# Fitting a nanobody to a Bacillaceae response regulator

A surface that mixes charged and nonpolar groups poses a chemical dilemma. Covering its aromatic and aliphatic side chains is generally favorable, but the acids and bases among them lose water in the process and need polar partners in return. The site considered here, a largely helical surface with adjoining loops on a DNA-binding response regulator from Bacillaceae, presented such a mixture to a nanobody (VHH). Every structure and outcome below was computed, and none was measured.

Target sequence: MLIRVMIADKDKRVIARIRYYLKDHKDIKIIVMCDNGNDLVYQYKKWKPDLIITEVDLPSMNGLEVMKQCYQLGDQIHFIFLAEDEKHALAALELDAIDFLVKPFRSFRLSKAIEKAKRVIASKRERYSFNNLPVKYNKGVYYIKKEEIYFIEKIGKKCVIYTDAEIVETRENIGELLPQLDDTFFLSHRSYIINLEKVTEISPYKETYIAYFDGVNRQAKISKLKINEVKERVSLFL

Starting nanobody: EVQLVESGGGVVQPGGSLRLSCVASRILLSGSPMAWYRQTPGNQRDWLATITSRGVAIYADSVKGRFTVSRDNAKNTVYLQMNSLRPEDTALYYCRDTYYSYWGQGTLVTVSS

Computed backbone of the complex, before any changes:
């Protein structure tokens, strides 16, 4: 497990010392080093690190304010704070910081904070992989939260994924997507994978059935051969 | 399976108030920072507020002073008290567990003059 770390401090000697203390941690990669708060926010948006080690007293924007801005930019990111004294330790903890280190600190103290961060990040990554569907687009990968997916439809050479937030297209086929989904998803038709937990209504339509979903103005098909199993499985969520 | 269920949405006149609730099942909210977002037609989810696991609230400038986020860990619930509502507040409102990365289903708030 590689943990991507950003370090911020106005004092380059502190940055150098942290790099030295962490040199033997093969699972840590320092990806960016900053000397002020505005740059730290800018680089966070660009690099999306797993962990930020930052001085509280930073030029332009202090480290606690950086942490507050990170909350508005996305999900929780983990912080270890450094400071000359304990004045801000309670405030940092109230913002859910991993740890707070008073300078000067020894290698062991930093290692203890890092091990705490590793445990939290490992647990979060395990949950994230379980909760998310990776979807290839052009030259990138887009991560869709499985709980946001209503259904997946094959249209021509593409699959269309209908979610709470957006509609995502991919050239991946149903056979590539289905194994990455959990038991709440079901191949209801050769061209449809449905999220059983999101089905609000099933009705017959000609020689097939239609599954309806609250929150999306699109429907999915259920084949005649699959309808009984779909009805049984949907009932398990009621 | 983890569920976040928002409730309390509805139709209200400008200047009115609503209280939204977000109840979690199969996960304890006590260890998670929780957030509220809203989405208008046009496909952008806007961040409104975050309440940390320790109860510290952080607000977007657009709602500061009008909205209050709070949590009741004993009831596994997060609230959004919305006062002085404006037509621009009309949106689908979502809660989110920012630690485990779960969304709720959303509750519709309509502010009509």
């Amino acid at each position: 497990m590689l943990i991507r770390v950003m370090i911020a401090d106005k004092d380059k000697r502190v940055i150098a010392r942290i790099r030295y203390y962490l040199k033997d941690h093969k699972d840590i990669k320092i990806i960016v080093m900053c000397d002020n708060g505005n740059d730290l926010v800018y680089q966070y948006k660009k690099w999306k690190p797993d962990l930020i080690i930052t001085e509280v007293d930073l030029p332009s924007m202090n480290g606690l304010e950086v942490m507050k801005q990170c909350y508005q930019l996305g999900d929780q990111i983990h912080f270890i704070f450094l400071a000359e004294d304990e004045k801000h330790a309670l405030a940092a903890l109230e913002l859910d910081a991993i740890d707070f280190l008073v300078k000067p600190f020894r290698s062991f103290r930093l290692s203890k904070a890092i091990e705490k961060a590793k445990r939290v990040i490992a647990s979060k990554r395990e949950r994230y992989s379980f909760n998310n569907l990776p979807v290839k687009y052009n030259k990138g990968v887009y991560y869709i939260k499985k709980e946001e997916i209503y259904f997946i439809e094959k249209i021509g050479k593409k699959c269309v994924i209908y979610t709470d937030a957006e509609i995502v297209e991919t050239r991946e086929n149903i056979g590539e997507l289905l194994p990455q989904l959990d038991d709440t998803f079901f191949l209801s038709h050769r061209s449809y994978i449905i999220n059983l937990e999101k089905v609000t209504e099933i009705s017959p339509y000609k020689e097939t059935y239609i599954a309806y979903f609250d929150g999306v103005n699109r429907q999915a098909k259920i084949s005649k051969l699959k309808i009984n199993e779909v009805k049984e499985r949907v009932s398990l969520f009621l | 399976e983890v569920q976040l269920v928002e409730s309390g949405g509805g139709v209200v006149q400008p200047g009115g108030s609503l209280r939204l609730s977000c109840v979690a099942s199969r996960i304890l909210l006590s260890g998670s920072p929780m957030a509220w977002y809203r989405q208008t037609p046009g496909n952008q989810r806007d961040w409104l507020a975050t309440i940390t696991s320790r109860g510290v609230a952080i607000y977007a400038d657009s709602v500061k002073g009008r909205f209050t986020v709070s949590r009741d860990n004993a009831k596994n619930t997060v609230y959004l008290q919305m006062n002085s509502l404006r037509p621009e507040d009309t949106a689908l409102y979502y809660c989110r567990d920012t630690y485990y990365s779960y969304w709720g289903q959303g509750t519709l708030v309509t502010v009509s003059s």

Residues are numbered sequentially along each chain, without an antibody numbering scheme, and CDR1, CDR2 and CDR3 are the nanobody's variable loops. Each variant was made from, and compared with, the baseline, meaning the best design up to that point.

## 1. P33A

Pro33, in the binder's CDR1, rested against target Tyr71 and Gln76. Replacing it with alanine was predicted to destabilize the complex, so proline stayed. Ala33 reached only Tyr71. Binder Arg96 gained a hydrogen bond to the backbone of target Gly74, but binder Thr98 and Ser101 lost their contacts with the target's Asp75–Gln76 loop. The proline ring may have helped seat CDR3 as well as filling space.

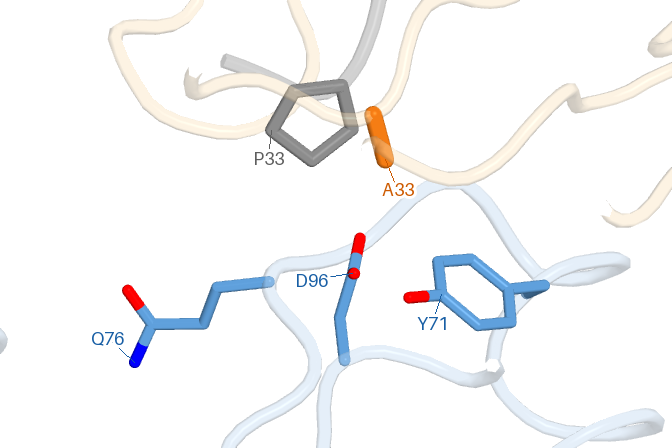
P33A, with the old side chain in gray, the new one in orange, and target Tyr71, Gln76 and Asp96 in blue. In every panel, a dashed line is a polar contact in that particular model; the text counts only contacts that most of the models share.

## 2. P33L

The same proline, beside target Tyr71 and Gln76, became leucine. This variant was predicted to bind far worse and was dropped. No reliable binding arrangement emerged, so its contacts could not be read. Taken with alanine, the result suggested a space suited to proline's compact shape.

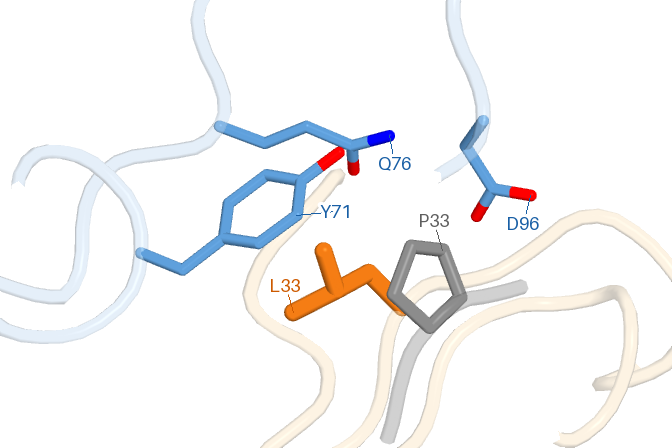
P33L near target Tyr71, Gln76 and Asp96.

## 3. T50V

Binder Thr50, in CDR2, lay against target Tyr71, and valine exchanged its hydroxyl for a methyl group. The predicted effect was positive, and T50V entered the baseline. Val50 touched the same tyrosine, so the gain probably came from presenting a wholly nonpolar side chain of similar shape to the aromatic ring.

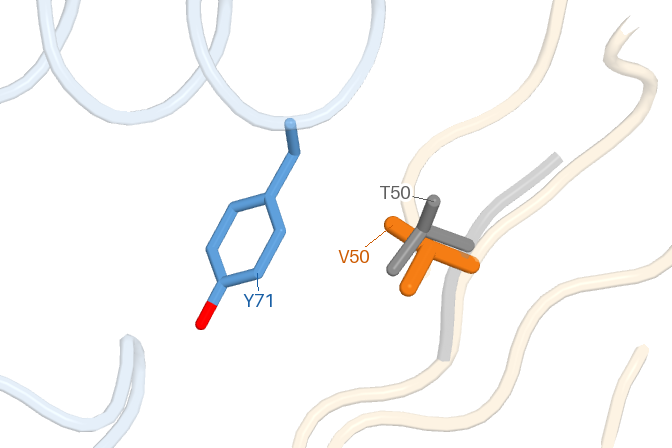
T50V beside target Tyr71.

## 4. S101N

In CDR3, binder Ser101 hydrogen-bonded to target Asp75 and, through its backbone, to target Lys145. With asparagine there, the nanobody was predicted to bind worse, and serine was retained. Asn101 lay against target Tyr128 instead. Despite some new contacts elsewhere, binder Thr98 lost its hold on target Asp75 and Gln76, and binder Tyr99 left target Lys124. The longer amide apparently could not reproduce the geometry of the short hydroxyl.

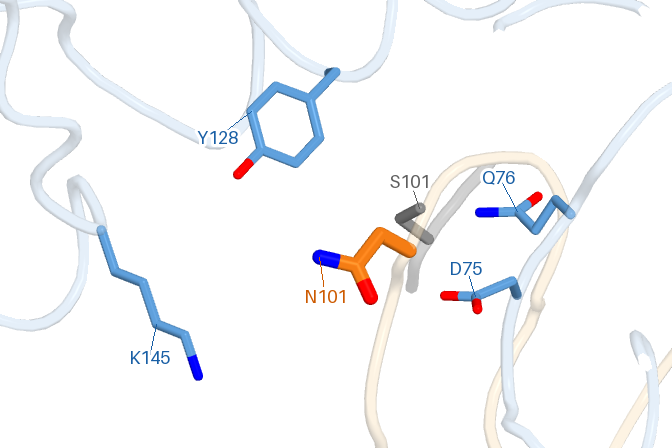
S101N with target Asp75, Gln76, Tyr128 and Lys145.

## 5. T98Q

Binder Thr98, also in CDR3, touched target Asp75 and shared a backbone-to-backbone hydrogen bond with target Gln76. Glutamine left predicted binding essentially unchanged and was not adopted. Gln98 hydrogen-bonded to the target backbone at Tyr71 and Asp75 and touched Gly74 and Asp75. Other binder residues added contacts too, but the Gln76 bond disappeared, as did the bond from binder Ser101 to Asp75. Gains and losses seemed to cancel.

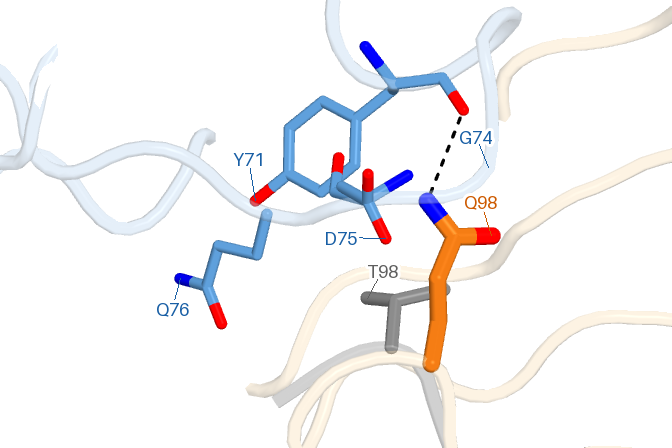
T98Q among target Tyr71, Gly74, Asp75 and Gln76.

## 6. T52H

Histidine replaced binder Thr52, a CDR2 residue that nestled against target Tyr71 and Leu95 and hydrogen-bonded to the backbone of target Glu94. The edit was predicted to destabilize the complex severely and was discarded. The nanobody could no longer be placed with confidence. A plausible explanation was that the imidazole ring needed more room than this position offered.

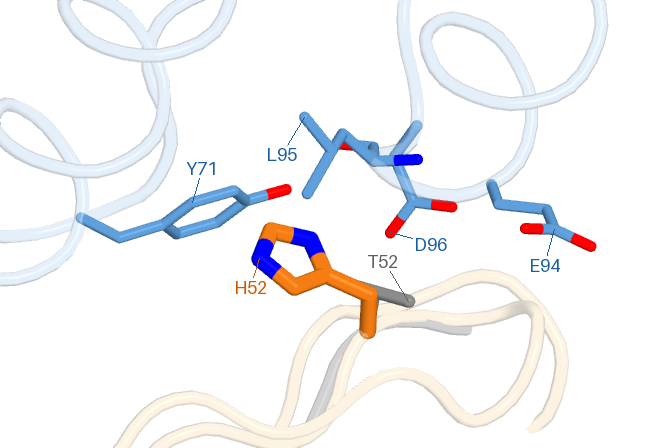
T52H laid onto the baseline pose, with target Tyr71, Glu94, Leu95 and Asp96.

## 7. S53T+Y99F

Binder Ser53, in CDR2, hydrogen-bonded to target Asp96 through both backbone and side chain. Binder Tyr99, in CDR3, lay against target His78, Val120 and Lys124 and hydrogen-bonded to the Val120 backbone. Changed to threonine and phenylalanine respectively, they gave a variant predicted to bind far better, which became the baseline.

Thr53 kept the hydrogen bonding and added close contact with Asp96, while Phe99 kept the ring's neighbors without the bond to Val120. The extra methyl may have filled a gap, and the tyrosine hydroxyl may have cost more to strip of water than its bond repaid. Because the edits came together, neither could be given the credit.

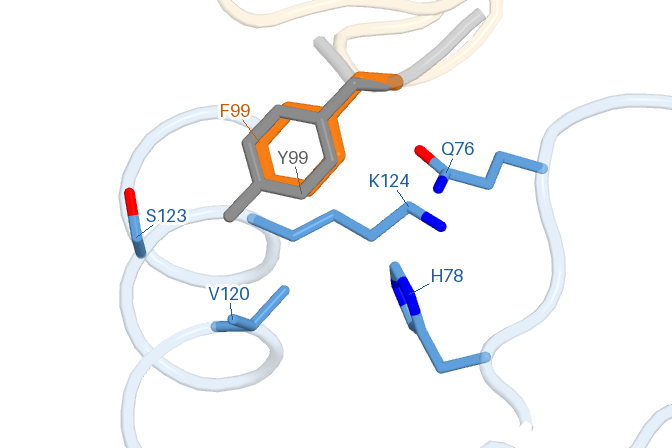
Y99F with target Gln76, His78, Val120, Ser123 and Lys124.

## 8. T98Q

Glutamine was tried again on the updated baseline, where binder Thr98 still touched target Asp75 and bonded to the Gln76 backbone. The predicted effect was negative, so threonine remained. Gln98 again bonded to the target backbone at Tyr71 and Asp75, and binder Ser101 again lost Asp75. This time the salt bridge from binder Arg96 to Asp75 also broke, which may have tipped an even trade into a loss. An edit's effect can depend on the sequence around it.

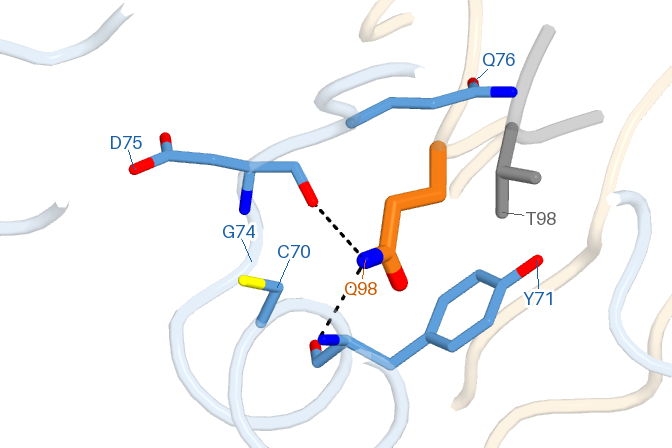
T98Q with target Cys70, Tyr71, Gly74, Asp75 and Gln76.

## 9. R26E+P33I

In the binder's CDR1, Arg26, which only grazed target Arg127, became glutamate, and Pro33, against target Tyr71 and Gln76, became isoleucine. The pair was predicted to destabilize the complex greatly, and neither edit was kept. Glu26 remained at the fringe of Arg127, forming no salt bridge despite the opposite charge. Ile33 kept proline's partners and reached target Asp96, but binder Val50 and Thr52 lost contact with Tyr71. The branched side chain may have crowded them away, although its effect was not isolated.

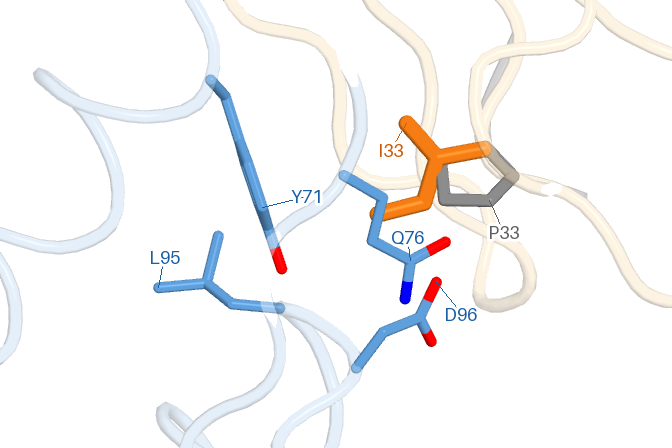
P33I beside target Tyr71, Gln76, Leu95 and Asp96.

## 10. F99L

Leucine took the place of binder Phe99, whose ring met target His78, Val120 and Lys124. The variant was predicted to bind worse and was set aside. Leu99 only brushed those residues and target Gln76, and new contacts from binder Tyr100 to target Ser123 and Lys124 did not compensate. Nonpolar character alone seemed insufficient without the ring's breadth and reach.

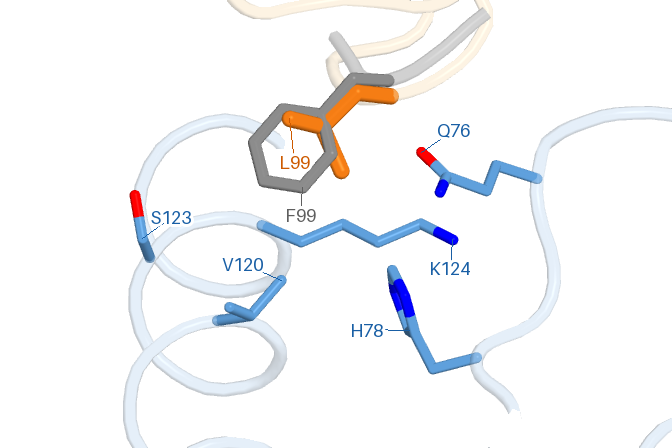
F99L facing target Gln76, His78, Val120, Ser123 and Lys124.

## 11. F99D

Aspartate put a negative charge where binder Phe99 had met target His78, Val120 and Lys124. The predicted effect was strongly negative, and phenylalanine stayed. Asp99 formed a salt bridge with Lys124 but left the other partners. The nanobody also shifted, separating its Pro33 and Thr98 from target Gln76 and its Ser101 from target Asp75. Charge pairing was apparently a poor substitute for covering this patch with a ring.

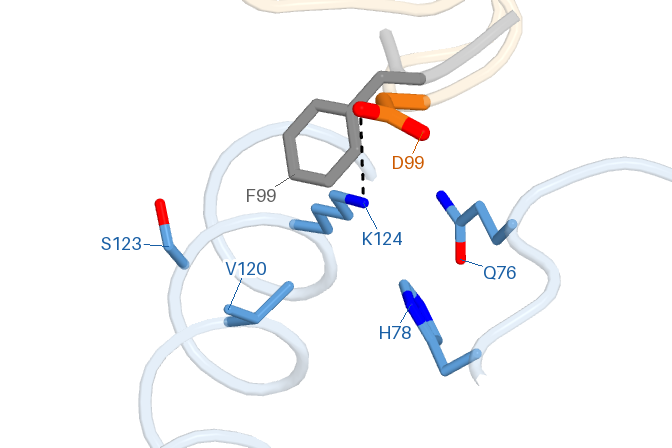
F99D with target Gln76, His78, Val120, Ser123 and Lys124.

## 12. P33G+T53R

Glycine replaced binder Pro33, the neighbor of target Tyr71 and Gln76, while arginine replaced binder Thr53, the partner of target Asp96. This combination was predicted to bind much worse, leaving the baseline unchanged. No dependable model of the complex resulted. Glycine could have loosened CDR1 and arginine could have crowded CDR2, but this variant could not distinguish between them.

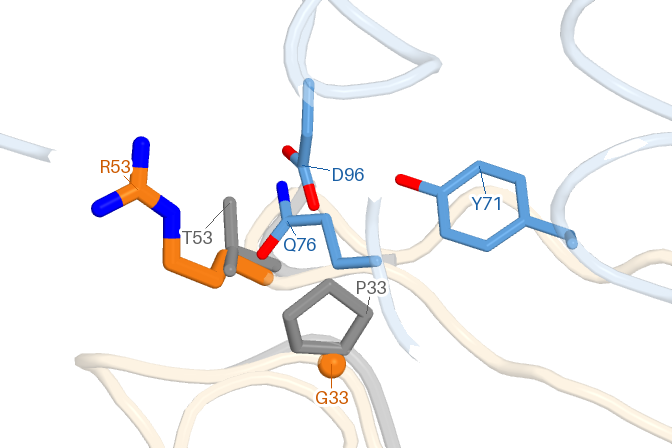
P33G+T53R laid onto the baseline pose, with target Tyr71, Gln76 and Asp96.

## 13. L28T

Binder Leu28, in CDR1, had no consistent contact with the target. Changing it to threonine was predicted to stabilize the complex, and the edit was carried forward. Thr28 had no lasting target partner either, so contacts did not explain the gain. An indirect effect on the loop's shape was one possibility.

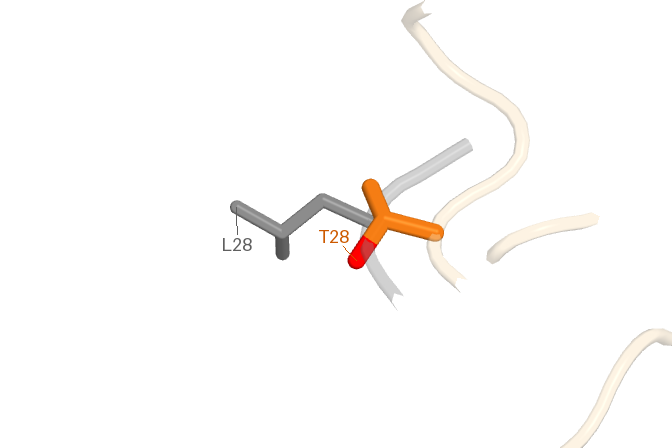
L28T, with no target residue near enough to be drawn.

## 14. R96K+S101I

In the binder's CDR3, Arg96 formed a salt bridge with target Asp75, and Ser101 hydrogen-bonded to the same residue. Substituting lysine and isoleucine, respectively, had a large negative predicted effect, and both were rejected. Lys96 preserved the salt bridge. Ile101 touched target Asp75 and Tyr128 but had no hydroxyl to offer, and binder Thr98 lost contact with Asp75. Covering a carboxylate while removing its hydrogen-bond partner was a likely cost, though lysine's different geometry may also have mattered.

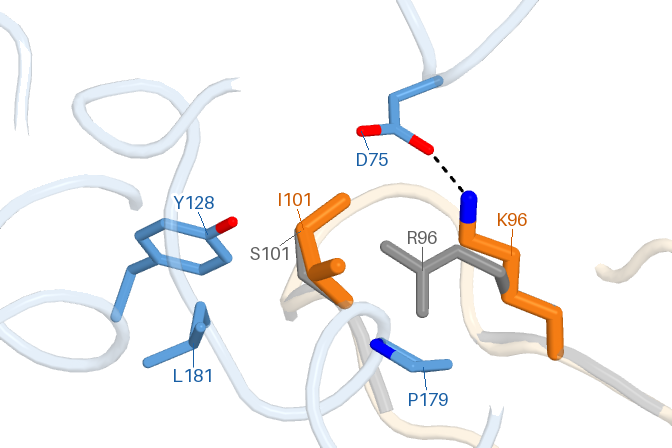
R96K+S101I with the baseline binder laid onto the new pose, showing target Asp75, Tyr128, Pro179 and Leu181.

## 15. T52R

Binder Thr52, against target Tyr71 and Leu95 and bonded to the Glu94 backbone, became arginine. The nanobody was predicted to bind far worse, so threonine was kept. As with histidine, its position on the target was too uncertain to interpret. Both results suggested a limit on size that nearby acidic residues could not offset.

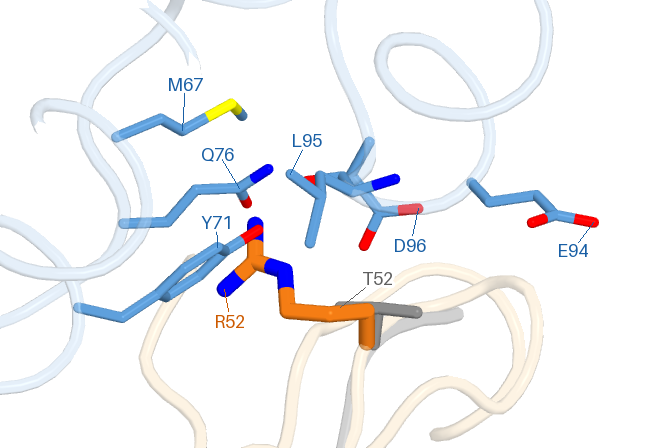
T52R laid onto the baseline pose, with target residues including Tyr71, Glu94, Leu95 and Asp96.

## 16. Y100G

Binder Tyr100, in CDR3, leaned on target Arg127, and glycine removed its side chain entirely. This was predicted to destabilize the complex markedly and was not retained. The Gly100 backbone bonded to target Asn131, but binder Pro33 and Thr98 lost target Gln76, binder Phe99 lost target Val120, and binder Glu1 came near the like-charged target Glu197. Such scattered changes suggested that tyrosine helped position the loop, or that glycine made it too flexible.

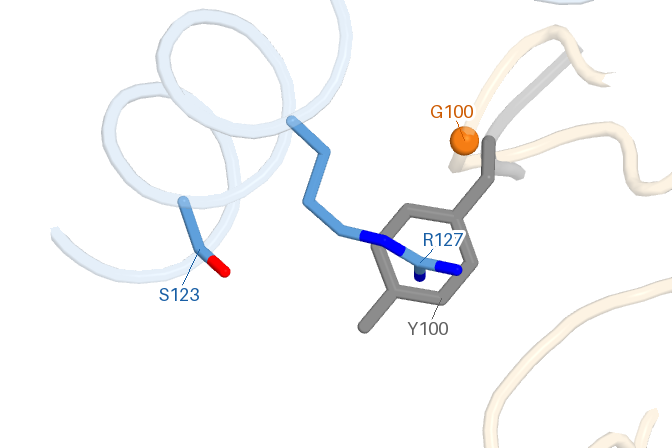
Y100G near target Ser123 and Arg127.

## 17. T53R

Arginine alone replaced binder Thr53, which touched target Asp96 and hydrogen-bonded to it through backbone and hydroxyl. The predicted effect was strongly negative, and the baseline stood. Arg53 kept the backbone bond and close contact, exchanging the hydroxyl's bond for a salt bridge, while binder Arg54 gained contact with target Leu93. These contacts did not explain the loss, though confining a long, charged side chain may have been costly. The result showed that T53R could do substantial harm without P33G.

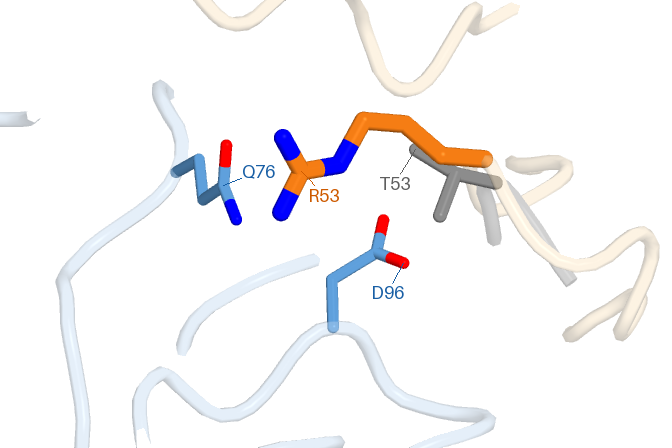
T53R beside target Gln76 and Asp96.

## The resulting design and its lessons

The best design was variant 13, carrying L28T+T50V+S53T+Y99F. It was predicted to bind far better than the starting nanobody, and its interface was modelled with confidence.

Final sequence: EVQLVESGGGVVQPGGSLRLSCVASRITLSGSPMAWYRQTPGNQRDWLAVITTRGVAIYADSVKGRFTVSRDNAKNTVYLQMNSLRPEDTALYYCRDTFYSYWGQGTLVTVSS

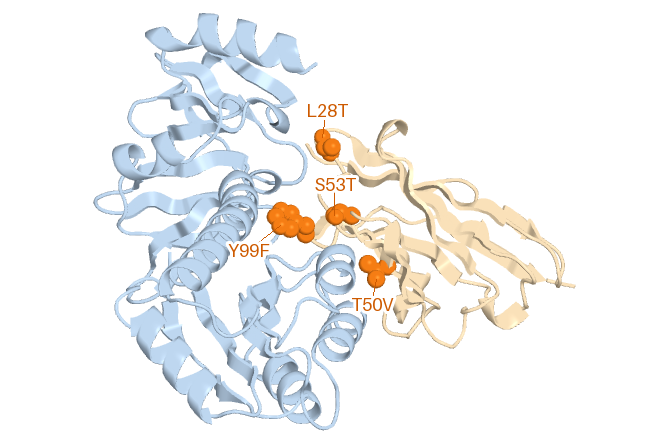
The whole final complex, with the target in pale blue, the binder in pale orange, and side chains that differ from the start as orange spheres.

Around target Tyr71, the predictions favored compact binder residues: proline at 33, nonpolar valine at 50, and threonine at 52, which also bonded to the target backbone. At the target's acids, they favored short hydroxyl side chains, with binder Thr53 meeting Asp96 and binder Ser101 joining Arg96 at Asp75. Binder Thr98 supported this arrangement through its backbone bond to target Gln76.

They also favored aromatic rings in the binder's CDR3, with Phe99 against target His78, Val120 and Lys124, and Tyr100 against target Arg127. The advantage of Thr53 and Phe99 over the starting residues was seen only as a pair, and binder Thr28 helped without a steady contact.

The changes to avoid, according to these predictions, were replacing the binder's Pro33, adding bulk at 52, lengthening 98 to glutamine, removing the ring at 99 or 100, and giving up the hydroxyl at 101. New salt bridges at 53 and 99 fared much worse than the neutral, well-fitting side chains they replaced.